Editing an antibody against a bacterial GntR family transcriptional regulator

Target sequence: MDQYTEAHVFVAAIRILENQRKRPPTIEETCEMISISLEAGYALCRKLKEKGIVRTVEGNFGVKLFVEDHLRIEELPRGEKKNDLAQELAEFQKKQQNKNKKVEAIQEELARKRHAKFAEIEAKLKKELLKK

Starting antibody Fv: VH: EVQLQESGPSLVKPSQTLSLTCSVTGDSITRGSWSWIRKFPGNKLEYMGYISSFGKTYYHPSLKSRISITRDTSKNQHYLQLSSVTTEDTATYYCANFLGRYWGEGTLVTVSA VL: DIVLTQSPATLSVTPGDSVSLSCRASQSVRDVLHWYQQKSHESPRLLIKYASTLASGIPSRFSGSGSGTDFTLSINSVETEDFGMYFCQQQLFSPKTFGGGTKLEIK

Modelled complex:
């Protein structure tokens, strides 16, 4: 499961639990719902908090969860390497910057392709009209 | 104020079962997850396992065949049982919450013939 | 299991000195590393969580740094109450593991 999908599942669990219980859920409740260990849940929560996706409030025994900005999930990498997660932290920031630049470049390329396609179709129609 | 207190026998014979109780005051144990940690002579700490707020347990693989962590929410207590002990299980045993903010005072358990 | 190696084993200092304690992991634990203090005949006390976050009620002379495999606990201007054992703990992988400890003692 890639980081993008993990974040969405975690956020979805927070939202479902909050709606059902009429209060913010704890990390423990969230982990139970999505069937992950407390270790994994705290690690994921830490990452999402650093990215501004979730916010936390510490209690006596546990941590209450709030969704801060789910739109920041779009900044997370897709296509995870499960066995090397710890090794990939140093590269995370570089991938995030490249991802944002690449998305912008892709959007610009798609816009150019649409314009080129329209121009090609117009030229073909114009050429056909001139023959007849 | 949240407080944890370990209790149980300080001397256990080899091959017997070590049984300890952690009593929690100041809040309900159903609101957190609870750990057992032991410190061997020579200052070596070992995380033994924990019981979650919903009752599910997680154990150190080397102890999995001998360890049991349980709880009684009505007494606000959780428990450690370690079967088939040897002198190598001599240690100070601590209970703590999962995040390590609250610890009991610790209890020395000596395993000796 | 992740092995945490703490160095030095013993550090003798005079109150007022500033010190650094090292913890090295056998593989990356990202920032999921905590520091505990344990004074003689007391229970461990959480000092630093997640490599660099000061735990509630801990004096600002304590600080932590590092990520991946190399971590440092720093004490700026050691006070007499700071002498004792210091342990690092990783919590990213099961089983959770502790370092062997560093003893901070008065010179």
């Amino acid at each position: 499961m890639d980081q993008y999908t993990e974040a969405h599942v975690f956020v979805a669990a927070i939202r479902i639990l909050e709606n059902q219980r009429k209060r913010p859920p704890t990390i423990e409740e969230t982990c139970e719902m999505i069937s992950i260990s407390l270790e994994a849940g705290y690690a994921l929560c830490r990452k999402l908090k650093e990215k501004g996706i979730v916010r936390t409030v510490e209690g006596n025994f546990g941590v209450k969860l709030f969704v801060e900005d789910h739109l920041r999930i779009e900044e997370l990498p897709r296509g995870e390497k499960k066995n090397d997660l710890a090794q990939e932290l140093a590269e995370f920031q570089k991938k995030q910057q490249n991802k944002n630049k690449k998305v912008e470049a892709i959007q610009e390329e798609l816009a150019r392709k649409r314009h080129a396609k329209f121009a090609e179709i117009e030229a073909k129609l114009k050429k056909e009209l001139l023959k007849k | 104020e949240v407080q944890l207190q370990e209790s149980g026998p300080s001397l256990v014979k080899p091959s017997q079962t070590l049984s300890l109780t952690c009593s929690v005051t100041g809040d309900s144990i159903t609101r957190g997850s609870w750990s057992w940690i032991r410190k061997f002579p020579g200052n070596k700490l070992e995380y033994m396992g924990y019981i979650s707020s919903f009752g599910k347990t997680y154990y150190h693989p080397s102890l999995k065949s001998r360890i049991s962590i349980t709880r009684d929410t009505s007494k606000n207590q959780h428990y450690l049982q370690l079967s088939s002990v040897t002198t190598e299980d001599t240690a100070t045993y601590y209970c703590a919450n999962f995040l390590g903010r609250y610890w009991g005072e610790g209890t020395l358990v000596t395993v000796s013939a | 299991d992740i092995v945490l190696t703490q160095s030095p084993a013993t550090l003798s200092v005079t109150p007022g000195d500033s010190v650094s304690l090292s913890c090295r992991a056998s593989q990356s634990v990202r920032d999921v590393l905590h520091w505990y203090q344990q004074k003689s005949h007391e229970s461990p006390r959480l000092l630093i969580k997640y490599a660099s976050t000061l735990a509630s009620g801990i004096p600002s002379r304590f600080s932590g740094s590092g990520s991946g495999t190399d971590f440092t606990l720093s004490i700026n201007s050691v006070e007499t109450e700071d002498f004792g054992m210091y342990f690092c703990q990783q919590q990213l992988f099961s089983p959770k593991t502790f370092g062997g400890g560093t003893k901070l003692e008065i010179k």

Residues are numbered sequentially along each chain. Those marked heavy or light belong to the antibody, and all others to the target. Every structure and outcome here is computed, and nothing is measured.

The heavy chain meets the target's acidic E28 and E32, a helical surface at L38, E39 and Y42, and a loop bearing N60 and F61. The light chain faces the basic R46 and K47, beside E50. Each round edits the baseline, meaning the best design so far.

For predicted binding, is heavy N97->Q + heavy Y102->S + light R30->K an upgrade or a downgrade? A large downgrade. In the baseline, heavy N97 grazes target N60 and F61, while heavy Y102 rests against both and hydrogen-bonds to N60. Light R30 lies near the similarly charged target K47. The variant cannot be placed reliably on the target, and no single edit can be blamed.

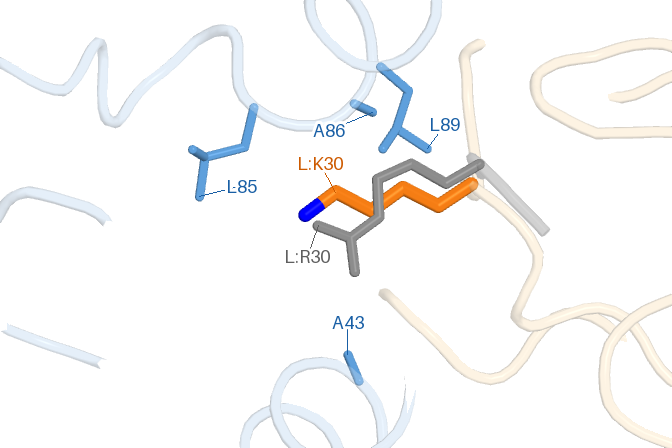
Light R30->K is shown with the old side chain gray, the new one orange, and target A43, L85, A86 and L89 blue. The close-ups each come from a single predicted structure, whose polar contacts are dashed; only those that persist from model to model count as bonds in the text.

Is predicted binding diminished by light Y50->R? Yes, greatly. This CDR-L2 tyrosine lies against target R46, and with arginine no dependable binding arrangement emerges. A likely reason is that a neutral ring suits the flat, charged end of R46, whereas another positive charge repels it.

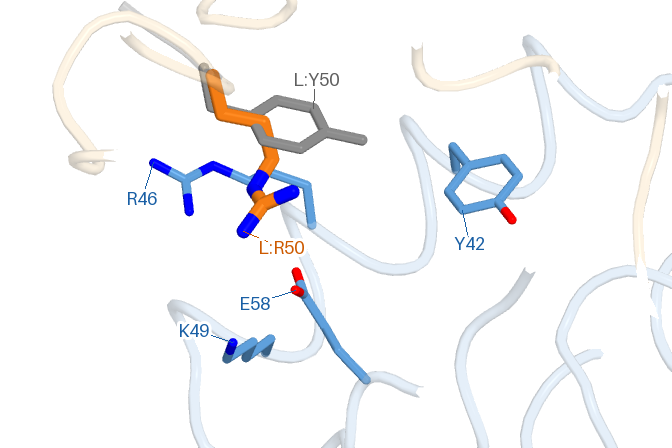
Light Y50->R appears with target Y42, R46, K49 and E58.

Is binding expected to fall with light Y50->I? Yes, steeply. The ring against target R46 is removed again, and the antibody's placement becomes uncertain. Isoleucine adds no charge, so shape may be the problem: its short, branched side chain may not reach along the arginine.

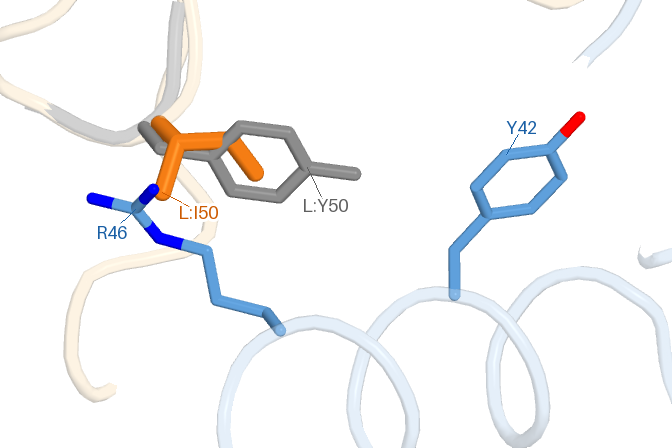
Light Y50->I is drawn beside target Y42 and R46.

Does heavy Y50->I outperform the baseline in modelled binding? No, it underperforms badly. This CDR-H2 tyrosine covers target L38 and E39 and hydrogen-bonds to E39. The variant yields no trustworthy complex, plausibly because isoleucine cannot cover as much of the helix.

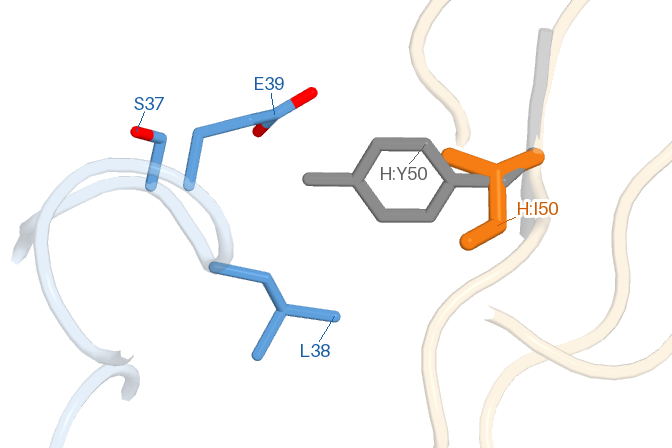
Heavy Y50->I is shown with target S37, L38 and E39.

Is heavy G32->T a predicted upgrade or downgrade? A downgrade. The CDR-H1 glycine only brushes target E28 and F61, and the threonine variant has no clear placement. Such faint contacts explain little, though a branched side chain might crowd or reshape the loop.

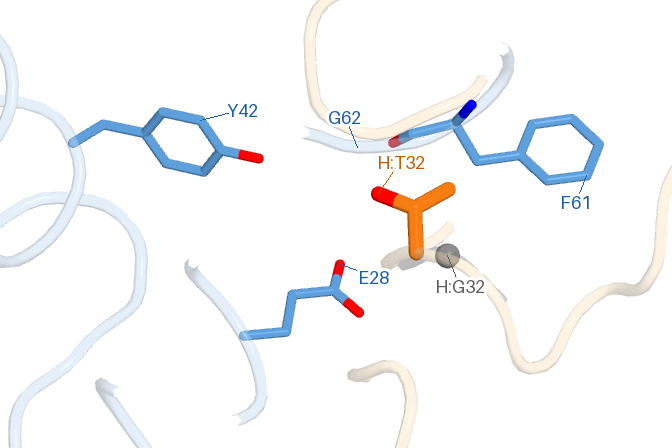
Heavy G32->T appears with target E28, Y42, F61 and G62.

Is computed binding diminished by heavy F54->K + light Y50->Q + light K96->H? No, it is about the same. Heavy K54 keeps the contact with target E32 but approaches the positive R21. Light Q50 still lies along target R46 and adds a backbone hydrogen bond, so a ring is dispensable there in this combination. Light H96 turns a marginal contact with target E39 into packing and a hydrogen bond. Gains and costs may cancel, and the edits are not kept.

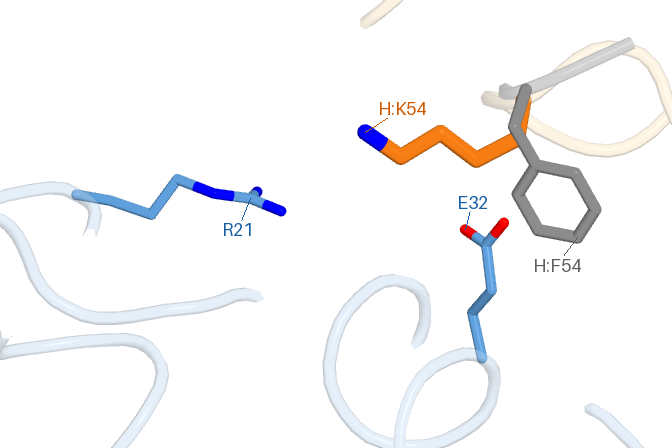
Heavy F54->K is drawn with target R21 and E32.

Is predicted binding lost with heavy Y50->F + heavy S53->D + light S94->Y? Yes, it declines sharply. In the baseline, heavy Y50 and S53 hydrogen-bond to target E39 and E28 respectively, and light S94 skims E39. The variant has no reliable fit. A missing hydroxyl, an acid beside E28 or extra bulk near E39 could each hurt, and this round cannot separate them.

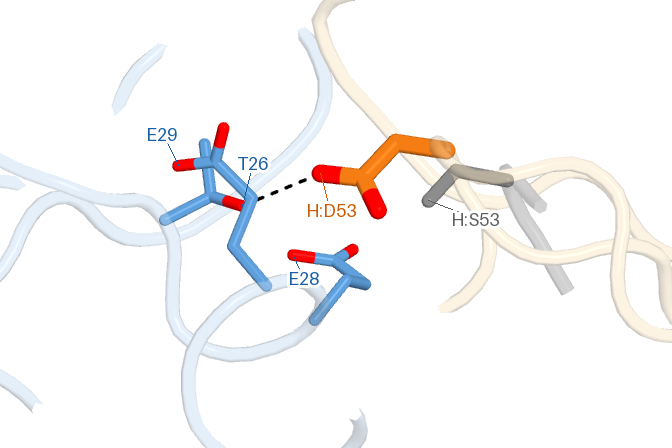
Heavy S53->D is shown with target T26, E28 and E29.

Does heavy D27->N + light R30->Q + light S94->N outperform the baseline? No, predicted binding is on par. Heavy N27 still touches target F61 but lacks the hydrogen bond to N60. Light Q30 removes a positive charge near target K47 without forming a lasting contact, and light N94 remains at the fringe of E39. The antibody shifts, and heavy S33 and S53 lose hydrogen bonds to target E28, perhaps offsetting any relief from repulsion. The baseline stays.

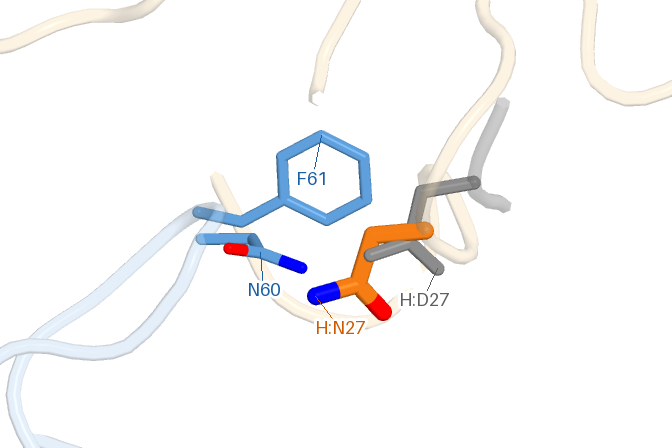
Heavy D27->N appears beside target N60 and F61.

For modelled binding, is heavy Y102->T an upgrade or a downgrade? Neither; it is a sideways move. Threonine gives up this CDR-H3 tyrosine's hold on target N60 and F61. The antibody resettles, however, with heavy T30 hydrogen-bonding to the N60 backbone and heavy F54 reaching target T26 and F61, which may compensate. The edit is set aside.

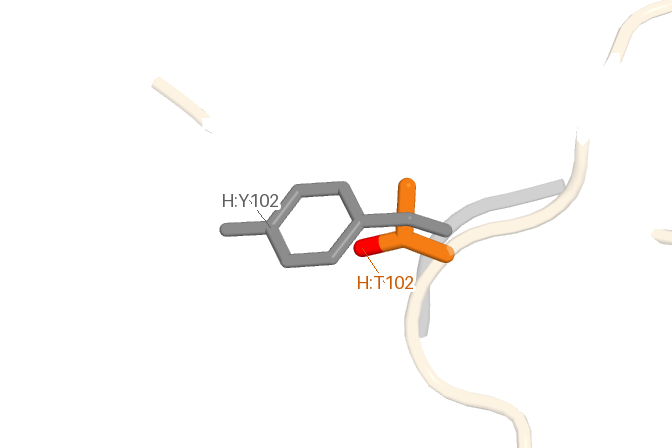
Heavy Y102->T is shown with no target residue near enough to draw.

Is predicted binding diminished by light V32->F? No, it is enhanced. The CDR-L1 valine makes no consistent contact, whereas phenylalanine settles against target Y42, A43 and R46. The larger ring probably fills unused space along the helix. Heavy R31 also gains contact with target F61. This variant becomes the baseline.

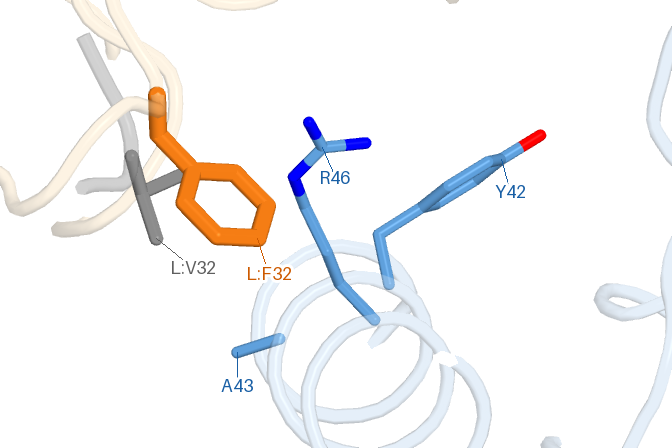
Light V32->F is drawn with target Y42, A43 and R46.

Is computed binding lost with heavy F54->L? No, it improves. Both side chains lie against target E29 and E32. The antibody shifts, bringing heavy S53 against target E28 while giving up two backbone hydrogen bonds and the contact between heavy R31 and target F61. These exchanges do not clearly explain the gain. The edit joins light V32->F in the baseline.

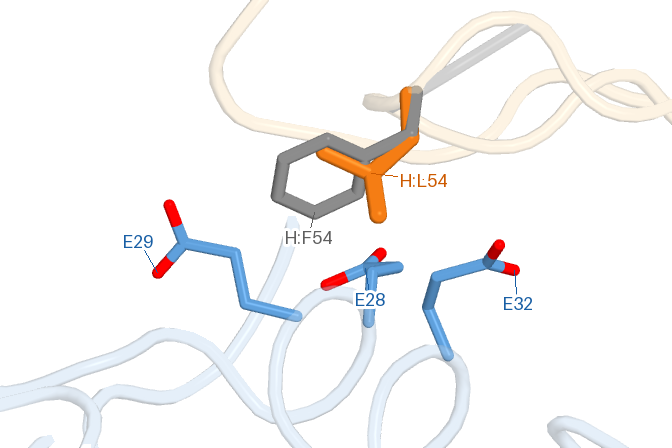
Heavy F54->L appears with target E28, E29 and E32.

Does light D31->Y outperform the baseline in predicted binding? No, it falls far short. The CDR-L1 aspartate forms a salt bridge with target R46, and the tyrosine variant cannot be positioned with confidence. The loop loses its acid while keeping the positive light R30, which probably leaves it poorly matched to this basic patch.

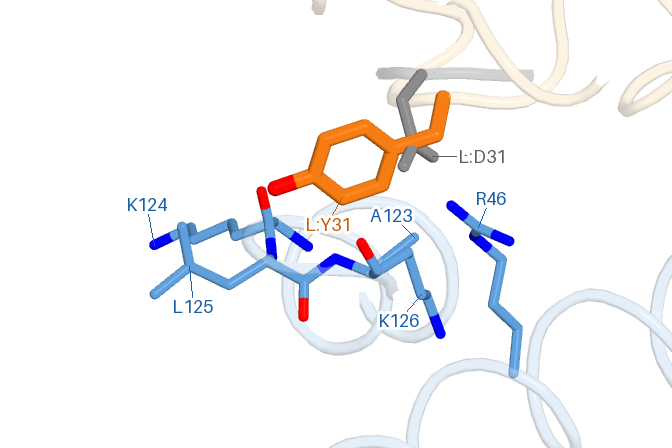
Light D31->Y is shown with target R46 and A123 through K126.

Is heavy S53->T an upgrade or a downgrade for expected binding? A large downgrade. Serine and threonine both sit against target E28, so the contacts do not account for it. There may be little room for the extra methyl group.

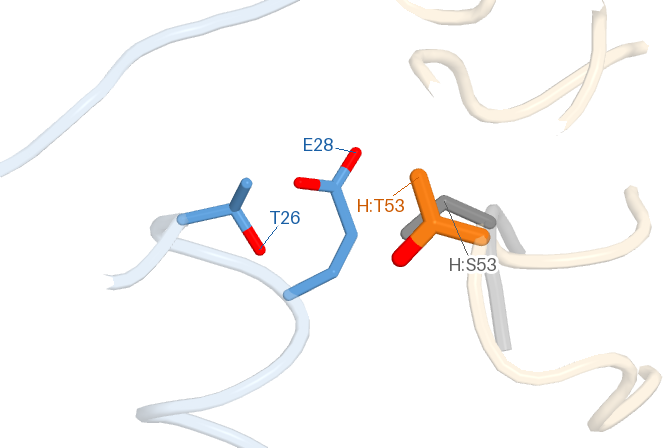
Heavy S53->T is drawn beside target T26 and E28.

Is predicted binding diminished by light R30->E + light D31->Y + light Q91->V? No, it is greatly enhanced. Light R30 only grazes target A43, whereas light E30 forms a salt bridge with K47. Light Y31 trades the salt bridge to target R46 for packing against it and a hydrogen bond to E50. Light V91, like the glutamine, hardly meets target E39. The antibody shifts, adding contacts that include a hydrogen bond from light T53 to R46. Since light D31->Y alone fares so poorly, its effect depends on its companions. Light E30 plausibly restores the loop's negative charge, though no round isolates it. All three edits are kept.

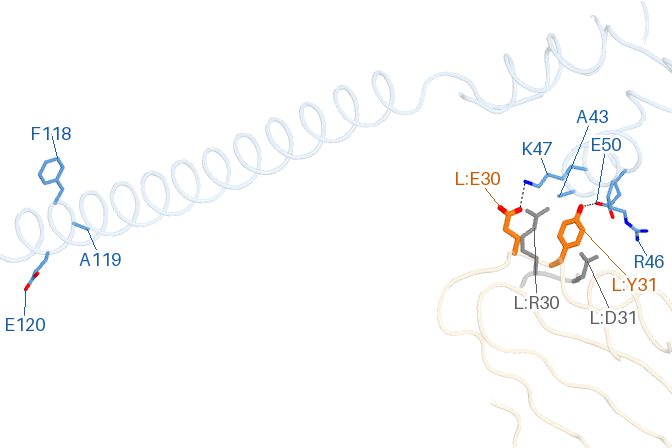
Light R30->E + light D31->Y appears with target residues including A43, R46, K47 and E50.

The best design carries heavy F54->L + light R30->E + light D31->Y + light V32->F + light Q91->V. It is predicted to bind far better than the start, with a confidently modelled interface.

Final sequence: VH: EVQLQESGPSLVKPSQTLSLTCSVTGDSITRGSWSWIRKFPGNKLEYMGYISSLGKTYYHPSLKSRISITRDTSKNQHYLQLSSVTTEDTATYYCANFLGRYWGEGTLVTVSA VL: DIVLTQSPATLSVTPGDSVSLSCRASQSVEYFLHWYQQKSHESPRLLIKYASTLASGIPSRFSGSGSGTDFTLSINSVETEDFGMYFCQQVLFSPKTFGGGTKLEIK

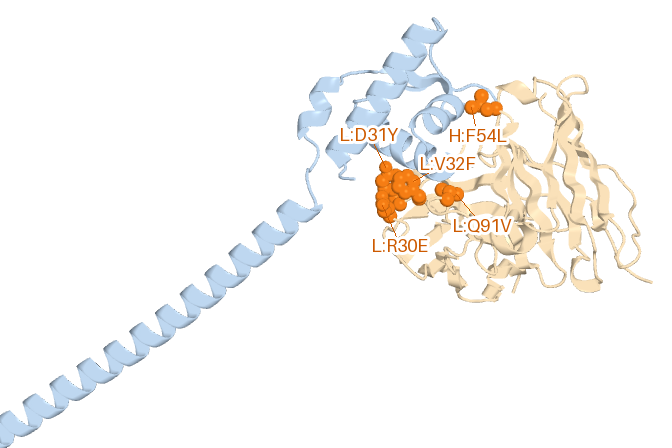
The whole final complex shows the target in pale blue, the antibody in pale orange, and side chains changed from the start as orange spheres.

Along the target helix from A43 to E50, the predictions favor a CDR-L1 that combines an acid with aromatic rings: light E30 for K47, light Y31 for R46 and E50, and light F32 across A43, R46 and K47. They disfavor removing that loop's acid without a replacement. Light position 50 suits tyrosine against R46 and tolerates glutamine in one combination, but not arginine or isoleucine.

On the heavy chain, the predictions favor tyrosine at 50 against target L38, glycine at 32, and a small serine at 53 with leucine at 54 beside the acidic patch. Heavy F98 and L99 cover target Y42, while heavy V2, V24, D27, W34 and Y102 surround the N60 and F61 loop, though most of these are never varied. The heavy-chain substitutions to avoid are those that branch close to the backbone at positions 32, 50 and 53.